Designing a nanobody against a Streptomyces barrel-like protein

The target is an allene oxide cyclase barrel-like domain-containing protein from Streptomyces.

Target sequence: MANEVQGHYEVIRLHGDLTGTKRLNDGDPETGVGNKVLITEKLSRNGSKYGFSATMCTQAGGPLKPTPENPTTQLCSGVYNLDNGQVTWQNTLAVTREGVPAPWKTAITGGTGAYENARGYILVNGEKRDYTVYLVRTSSS

Starting nanobody, numbered sequentially along the chain: QLQLVESGGGLVQAGGSMRLSCAASRNSGNFIFGWHRQAPGKQRELVAKIDFENTKYADSVKGRFTISRDNTKNTVYLQMNSLKVEDTAVYYCAANYILGDWDYWGQGTQVTVSS

All structures and effects on binding described here come from computed models of the complex, not from measurements.

Round 1. Problem: Neither N96 nor W102, both in the binder's CDR3, makes steady contact with the target. What does N96R+W102D do? Solution: Predicted affinity increases, and this design becomes the parent. The pose shifts, binder D102 forms a salt bridge with target R97, and binder L99 reaches target R23 and V37. Binder R96 sits near target R23 despite their like charges. The new salt bridge and the repositioning may both help, but neither change can be credited alone.

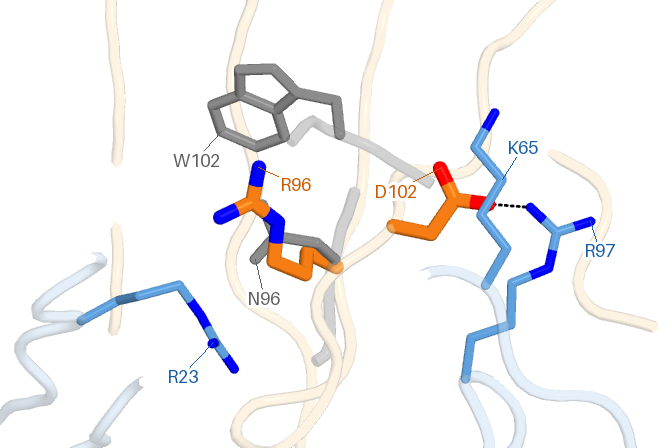
N96R+W102D beside target R23, K65 and R97, with the old binder laid onto the new pose; old side chains are gray, new ones orange and target residues blue. The close-ups each come from a single predicted structure, whose polar contacts are dashed; the text follows the consensus of the predictions, so the two can differ.

Round 2. Problem: In CDR3, I98 rests against target T21 and I39, while L99 contacts target V37, C57 and V95 and makes a backbone hydrogen bond to R23. How does I98L+L99I fare? Solution: The predicted effect is negative, so the parent stays. Binder L98 adds target V37 and a backbone bond to R23, while binder I99 trades V37 for target Q74. Isoleucine branches closer to the backbone and may fit position 99 less well.

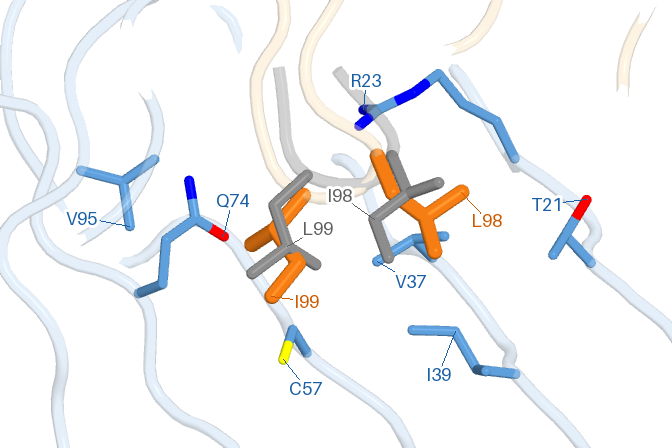
I98L+L99I among target T21, R23, V37, I39, C57, Q74 and V95.

Round 3. Problem: F52 in CDR2 lies against target L18, T19 and T21, and binder D102 pairs with target R97. What follows from F52V+D102N? Solution: The variant is expected to be a weaker binder and is dropped. Valine no longer reaches T21. Asparagine touches target K65 and R97 and hydrogen-bonds to the L64 backbone, but cannot form the salt bridge. The smaller hydrophobic surface, the missing charge or both could be responsible.

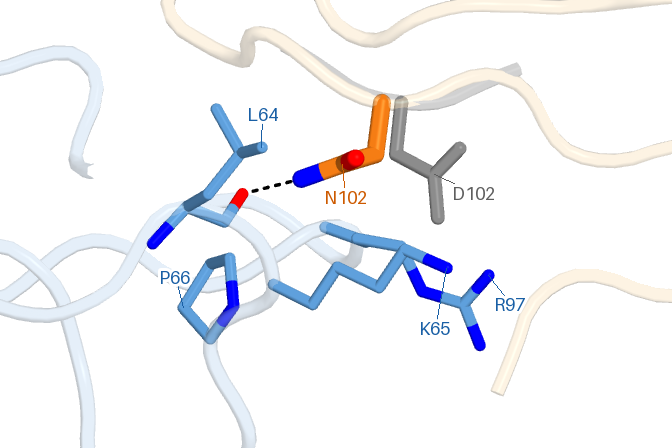
D102N with target L64, K65, P66 and R97.

Round 4. Problem: Binder F52 covers target L18, T19 and T21, and binder L99 meets the hydrophobic target residues V37, C57 and V95. What is the effect of F52L+L99Y? Solution: There is a large predicted loss, and the parent is retained. The binder cannot be placed reliably, so its new contacts are unknown. Tyrosine may be too bulky or polar for that patch, though losing the ring at 52 could also matter.

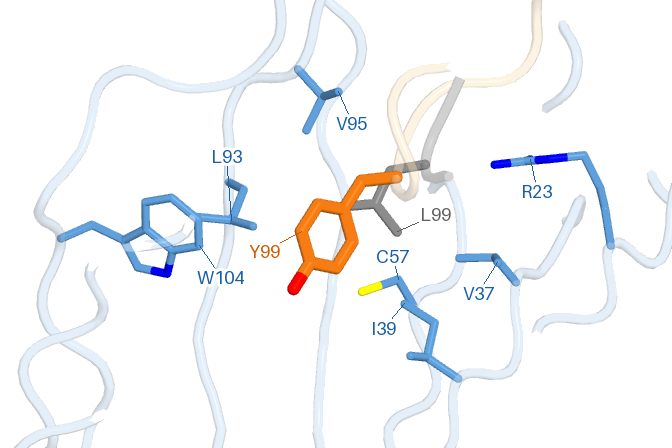
L99Y with target R23, V37, I39, C57, L93, V95 and W104.

Round 5. Problem: N54 in CDR2 only grazes target T19 and G20, and G100 in CDR3 makes a backbone hydrogen bond to target R23. What happens with N54L+G100Y? Solution: Predicted affinity decreases, and neither change is kept. Binder L54 finds no steady partner. Binder Y100 leans on target P66 and R97 but lacks the R23 bond, and binder D102 loses its packing against R97. The ring may disturb a loop shape that glycine allows.

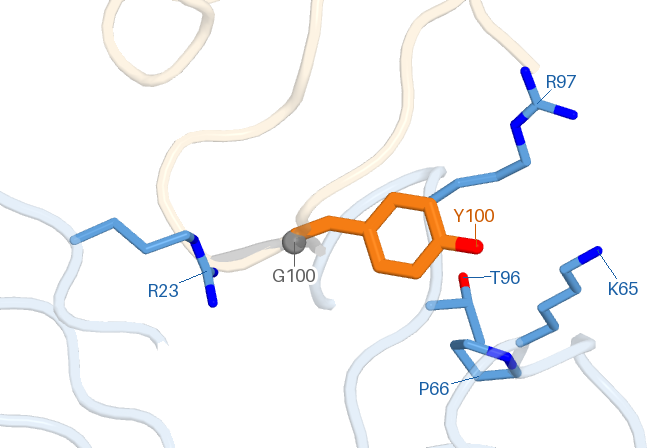
G100Y near target R23, K65, P66, T96 and R97.

Round 6. Problem: E53 in CDR2 touches target T19 and forms a salt bridge with K42, while binder R96 lies close to target R23. How does E53T+R96Q compare with the parent? Solution: It is expected to be a much weaker binder and is set aside. No dependable pose emerges, so contacts cannot explain the result. Removing an apparent charge repulsion evidently does not guarantee a predicted gain.

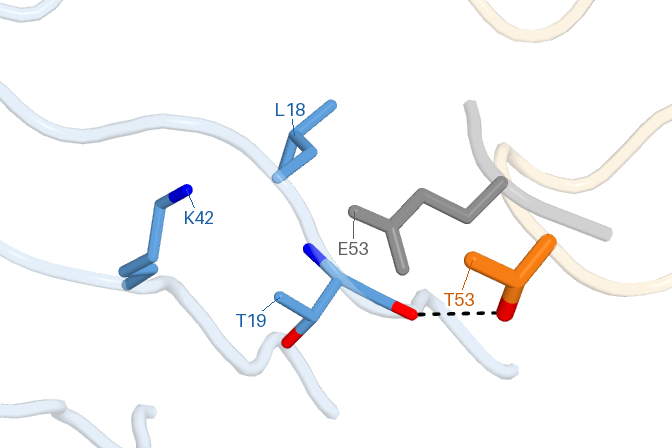
E53T beside target L18, T19 and K42.

Round 7. Problem: G29 in CDR1 makes a backbone hydrogen bond to target R129, and Y97 in CDR3 sits against target V95 and G99. What does G29N+Y97L bring? Solution: The pair is expected to reduce affinity, so the parent stands. Binder N29 merely brushes target E127, binder L97 contacts target R97 and E98 instead, and binder Y104 loses its hydrogen bond to E98. Giving up the aromatic packing or the R129 bond plausibly contributes.

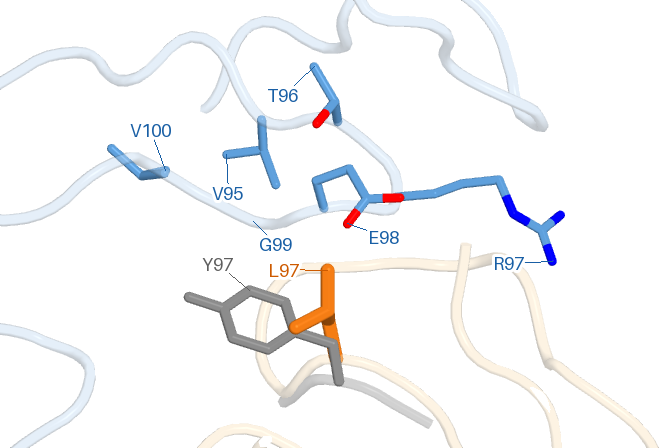
Y97L with target V95, T96, R97, E98, G99 and V100.

Round 8. Problem: Binder E53 still contacts target T19 and pairs with K42. What does E53T do alone? Solution: Predicted affinity is essentially unchanged, and the parent keeps E53. Threonine makes no steady contact, so the K42 salt bridge appears dispensable. This points to R96Q, alone or in combination, as the source of the predicted loss in round 6.

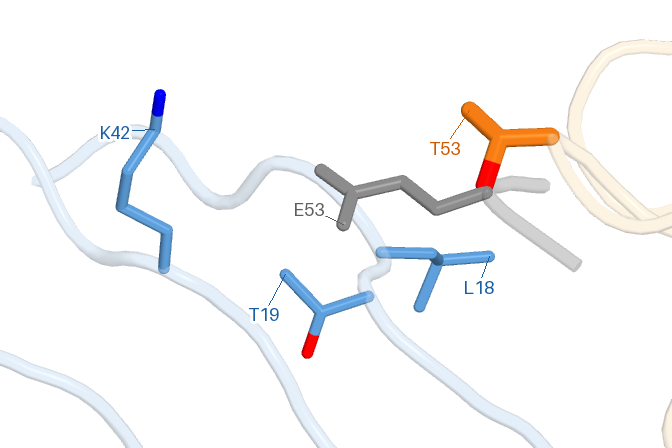
The single change E53T with target L18, T19 and K42.

Round 9. Problem: I32 in CDR1 makes only glancing contact with target T21. What is the result of I32D? Solution: It gives a predicted gain and is carried forward. Binder D32 forms a salt bridge with target R23, which also gains packing from binder R96 and a backbone bond from binder Y97. An acid here probably helps offset the charges of the two neighboring arginines, outweighing lost contacts at binder L99 and the loss of the salt bridge from binder D102.

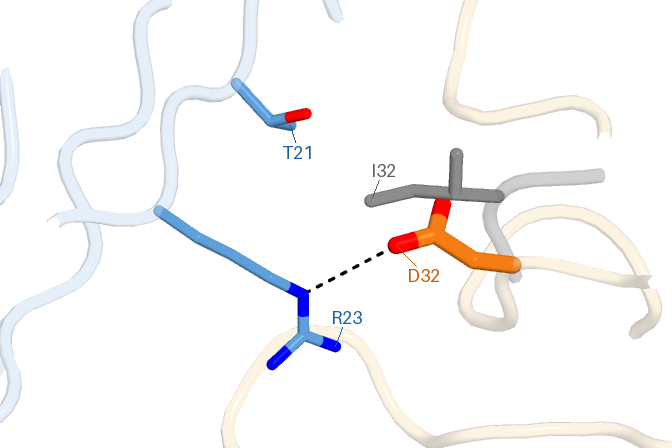
I32D next to target T21 and R23.

Round 10. Problem: N27 in CDR1 touches target E127 and hydrogen-bonds to its backbone, while the backbone of binder G100 bonds to target R23. How does N27K+G100E turn out? Solution: Predicted affinity decreases sharply, and the pair is discarded. Binder K27 hardly reaches E127. Binder E100 keeps the backbone bond and adds target T72, V95 and T96, but binder D32 loses its salt bridge and binder L99 its backbone bond to target Q74. The added contacts seem not to repay those disrupted.

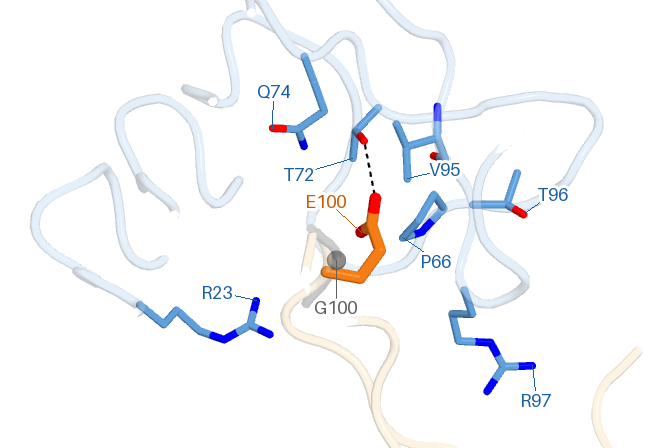
G100E among target R23, P66, T72, Q74, V95, T96 and R97.

Round 11. Problem: Binder G29 now lightly touches target L18 and R129, and binder R96 lies against target R23. What comes of G29T+R96Q? Solution: The predicted effect is negative, leaving the parent in place. Binder T29 skims L18, binder Q96 still contacts R23, and binder N27 loses its bond to the target E127 backbone. Together with round 6, this suggests that arginine suits position 96, although the contacts do not show why and G29T may share the cost.

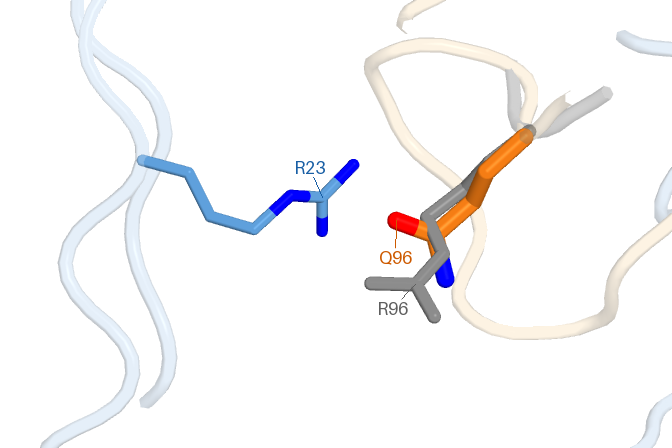
R96Q alongside target R23.

Round 12. Problem: Binder D32 and R96 both engage target R23, through a salt bridge and through packing, respectively. What does D32Y+R96D do? Solution: It is expected to reduce affinity greatly and is not adopted. The modelled pose is too uncertain for contacts to be read. An acid at 96 apparently cannot stand in for the one at 32, at least with a bulky tyrosine in the latter's place.

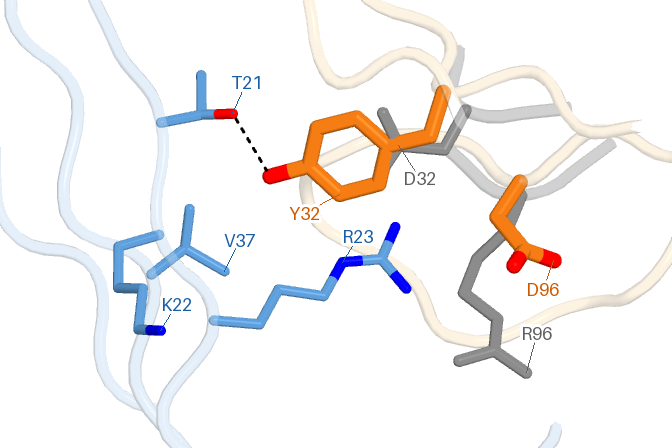
D32Y+R96D with target T21, K22, R23 and V37.

Round 13. Problem: Y104, at the end of CDR3, rests on target R97. What is the effect of Y104D? Solution: Predicted affinity decreases, so the tyrosine stays. Binder D104 keeps the contact and forms a salt bridge with R97, as does binder D102, so the contacts alone do not explain the outcome. Perhaps an aromatic face against arginine is worth more than another charge in an already acidic stretch.

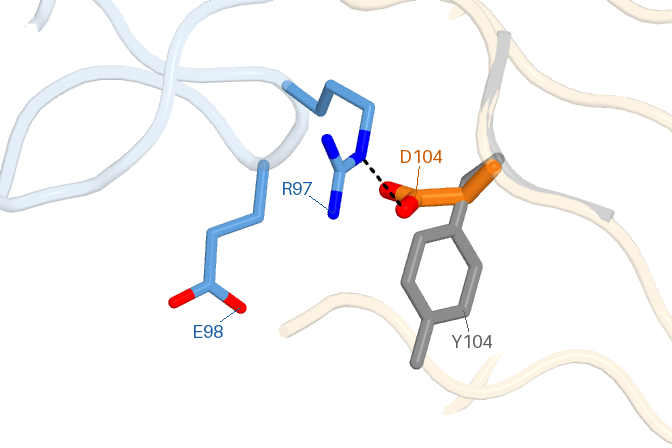
Y104D beside target R97 and E98.

Round 14. Problem: In CDR3, D101 forms a salt bridge with target R23, and D103 scarcely meets target R97. How does D101E+D103P fare? Solution: The variant is expected to be a stronger binder and becomes the parent. Binder E101 exchanges the salt bridge in this model for a hydrogen bond to target N35 and contact with L64, while binder P103 remains at the fringe of R97. Glutamate's longer reach may help, as may stiffening of the loop by proline.

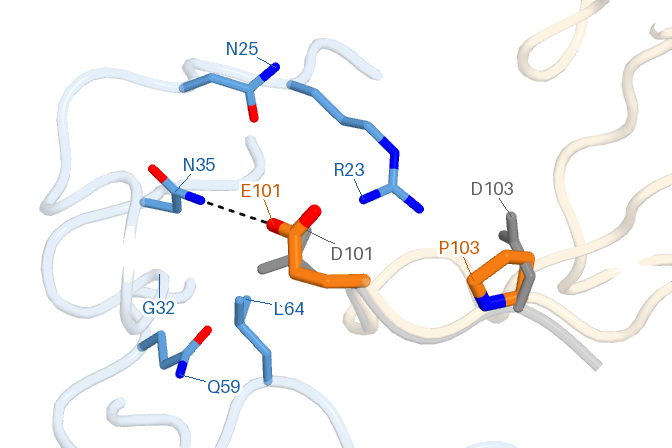
D101E+D103P with target R23, N25, G32, N35, Q59 and L64.

Round 15. Problem: Binder G29 grazes target L18 and R129, and binder I98 makes a backbone hydrogen bond to target R23. What follows from G29I+I98L? Solution: The pair is expected to enhance affinity, and both changes are kept. Binder L98 retains the bond and settles against target T21, V37 and I39. Binder I29 only brushes target L18 and E127, and binder Y104 regains its bond to target E98. Better hydrophobic packing at 98 is a plausible reason, which would implicate L99I in round 2, but I98L is never tested alone.

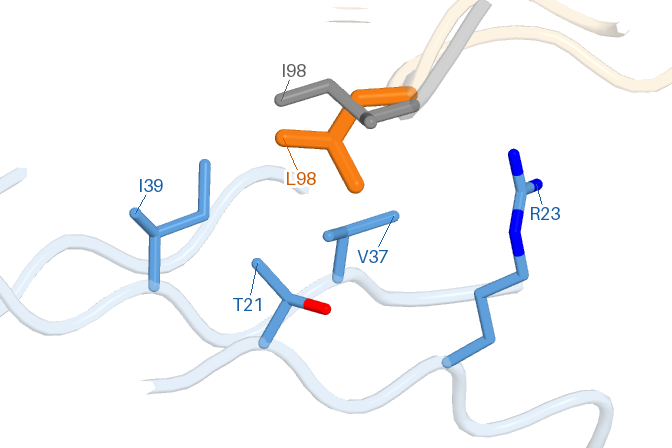
I98L with target T21, R23, V37 and I39.

Round 16. Problem: In CDR1, N30 hydrogen-bonds to target R129 and the G126 backbone, while F31 has marginal contact with target R97 and E98. What happens with N30G+F31L? Solution: The predicted effect is strongly negative, and the parent is retained. Neither new residue holds a steady contact, and binder Q1 and R26 lose their bonds to target E98. Besides their direct contacts, the original residues probably help hold CDR1 in shape.

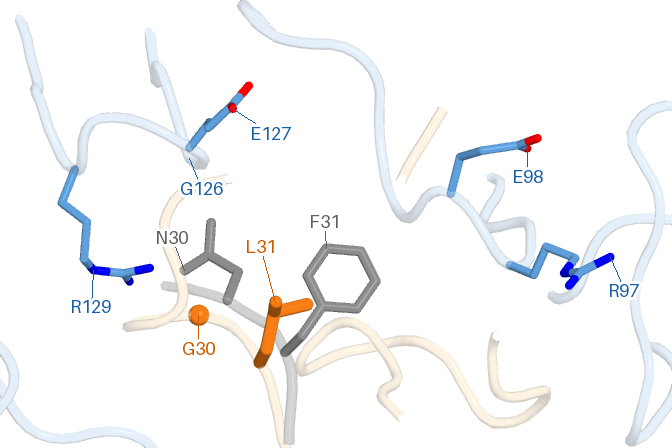
N30G+F31L near target R97, E98, G126, E127 and R129.

Round 17. Problem: D51 in CDR2 sits at the edge of target T21 and R23, and binder D102 touches target K65 and forms a salt bridge with R97. What does D51S+D102E bring? Solution: The result is a predicted loss, so neither change is kept. Binder E102 preserves the same contacts. Binder S51 hydrogen-bonds to T21, while binder N54 loses its bond to the T21 backbone. The contacts offer no clear cause, though less negative charge near R23 may matter.

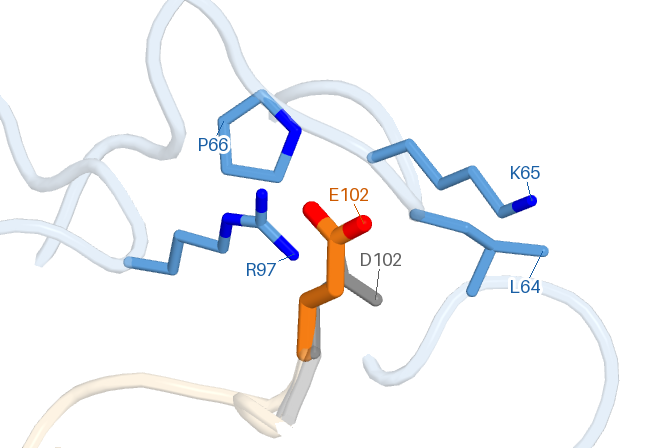
D102E beside target L64, K65, P66 and R97.

Round 18. Problem: Binder D32 pairs with target R23, and binder D51 lightly touches target T21 and R23. How does D32F+D51K compare with the parent? Solution: Predicted affinity decreases steeply, and the parent stands. Binder F32 lies on T21 with no salt bridge, and binder K51 just reaches T21. Binder F52 and N54 lose their hold on T21, and binder R96 its packing against R23. Replacing two acids with a ring and a positive charge likely makes this surface a poor partner for arginine.

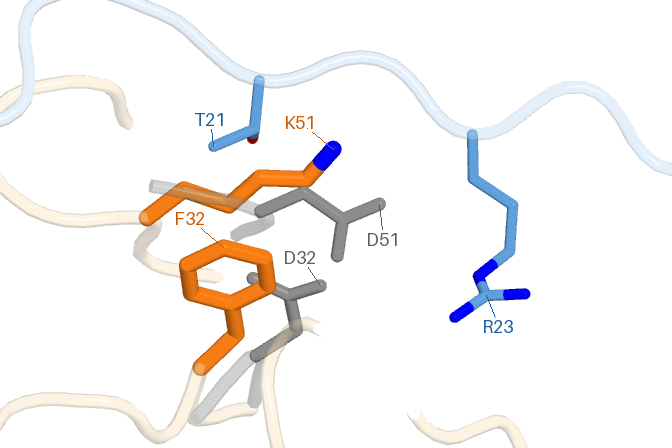
D32F+D51K with target T21 and R23.

The best design overall comes from round 15. It carries G29I+I32D+N96R+I98L+D101E+W102D+D103P, has a confidently modelled interface, and is expected to be a much stronger binder than the starting nanobody.

Final sequence: QLQLVESGGGLVQAGGSMRLSCAASRNSINFDFGWHRQAPGKQRELVAKIDFENTKYADSVKGRFTISRDNTKNTVYLQMNSLKVEDTAVYYCAARYLLGEDPYWGQGTQVTVSS

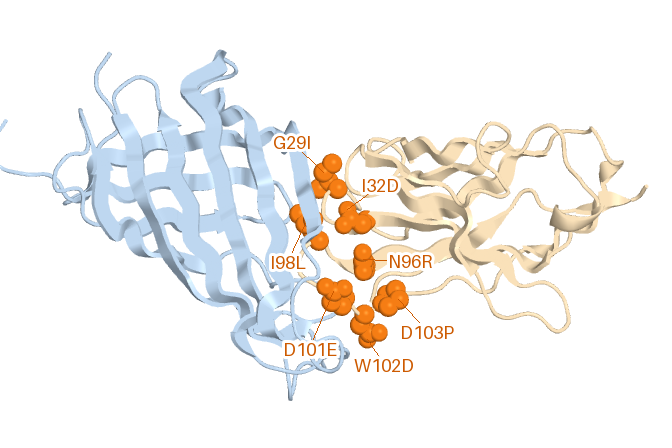
The whole final complex, with the target pale blue, the binder pale orange and the side chains that differ from the start as orange spheres.

The predictions favor a binder that surrounds target R23 with acids and backbone hydrogen bonds. In the final model, binder D32 and E101 supply the salt bridges, and Y97, L98 and G100 the backbone bonds. Binder R96 is favored there despite its charge. Among the retained changes, only I32D shows its predicted benefit in isolation.

On the target's strands, the models favor hydrophobic side chains: leucines at binder 98 and 99 over target V37, I39 and C57, binder Y97 against target V95, and binder F52 along target L18 to T21. The target's loops call for more polar partners, with binder D102 and Y104 at target R97, binder Q1, R26 and Y104 at target E98, and binder N30 at target G126 and nearby R129.

The predictions argue against aromatic residues at binder 32, large side chains at 100, and replacing N30, F31, F52, R96, Y97 or L99, though all of this rests on paired changes. They also favor tyrosine over an acid at binder 104, where an extra salt bridge comes with lower predicted affinity.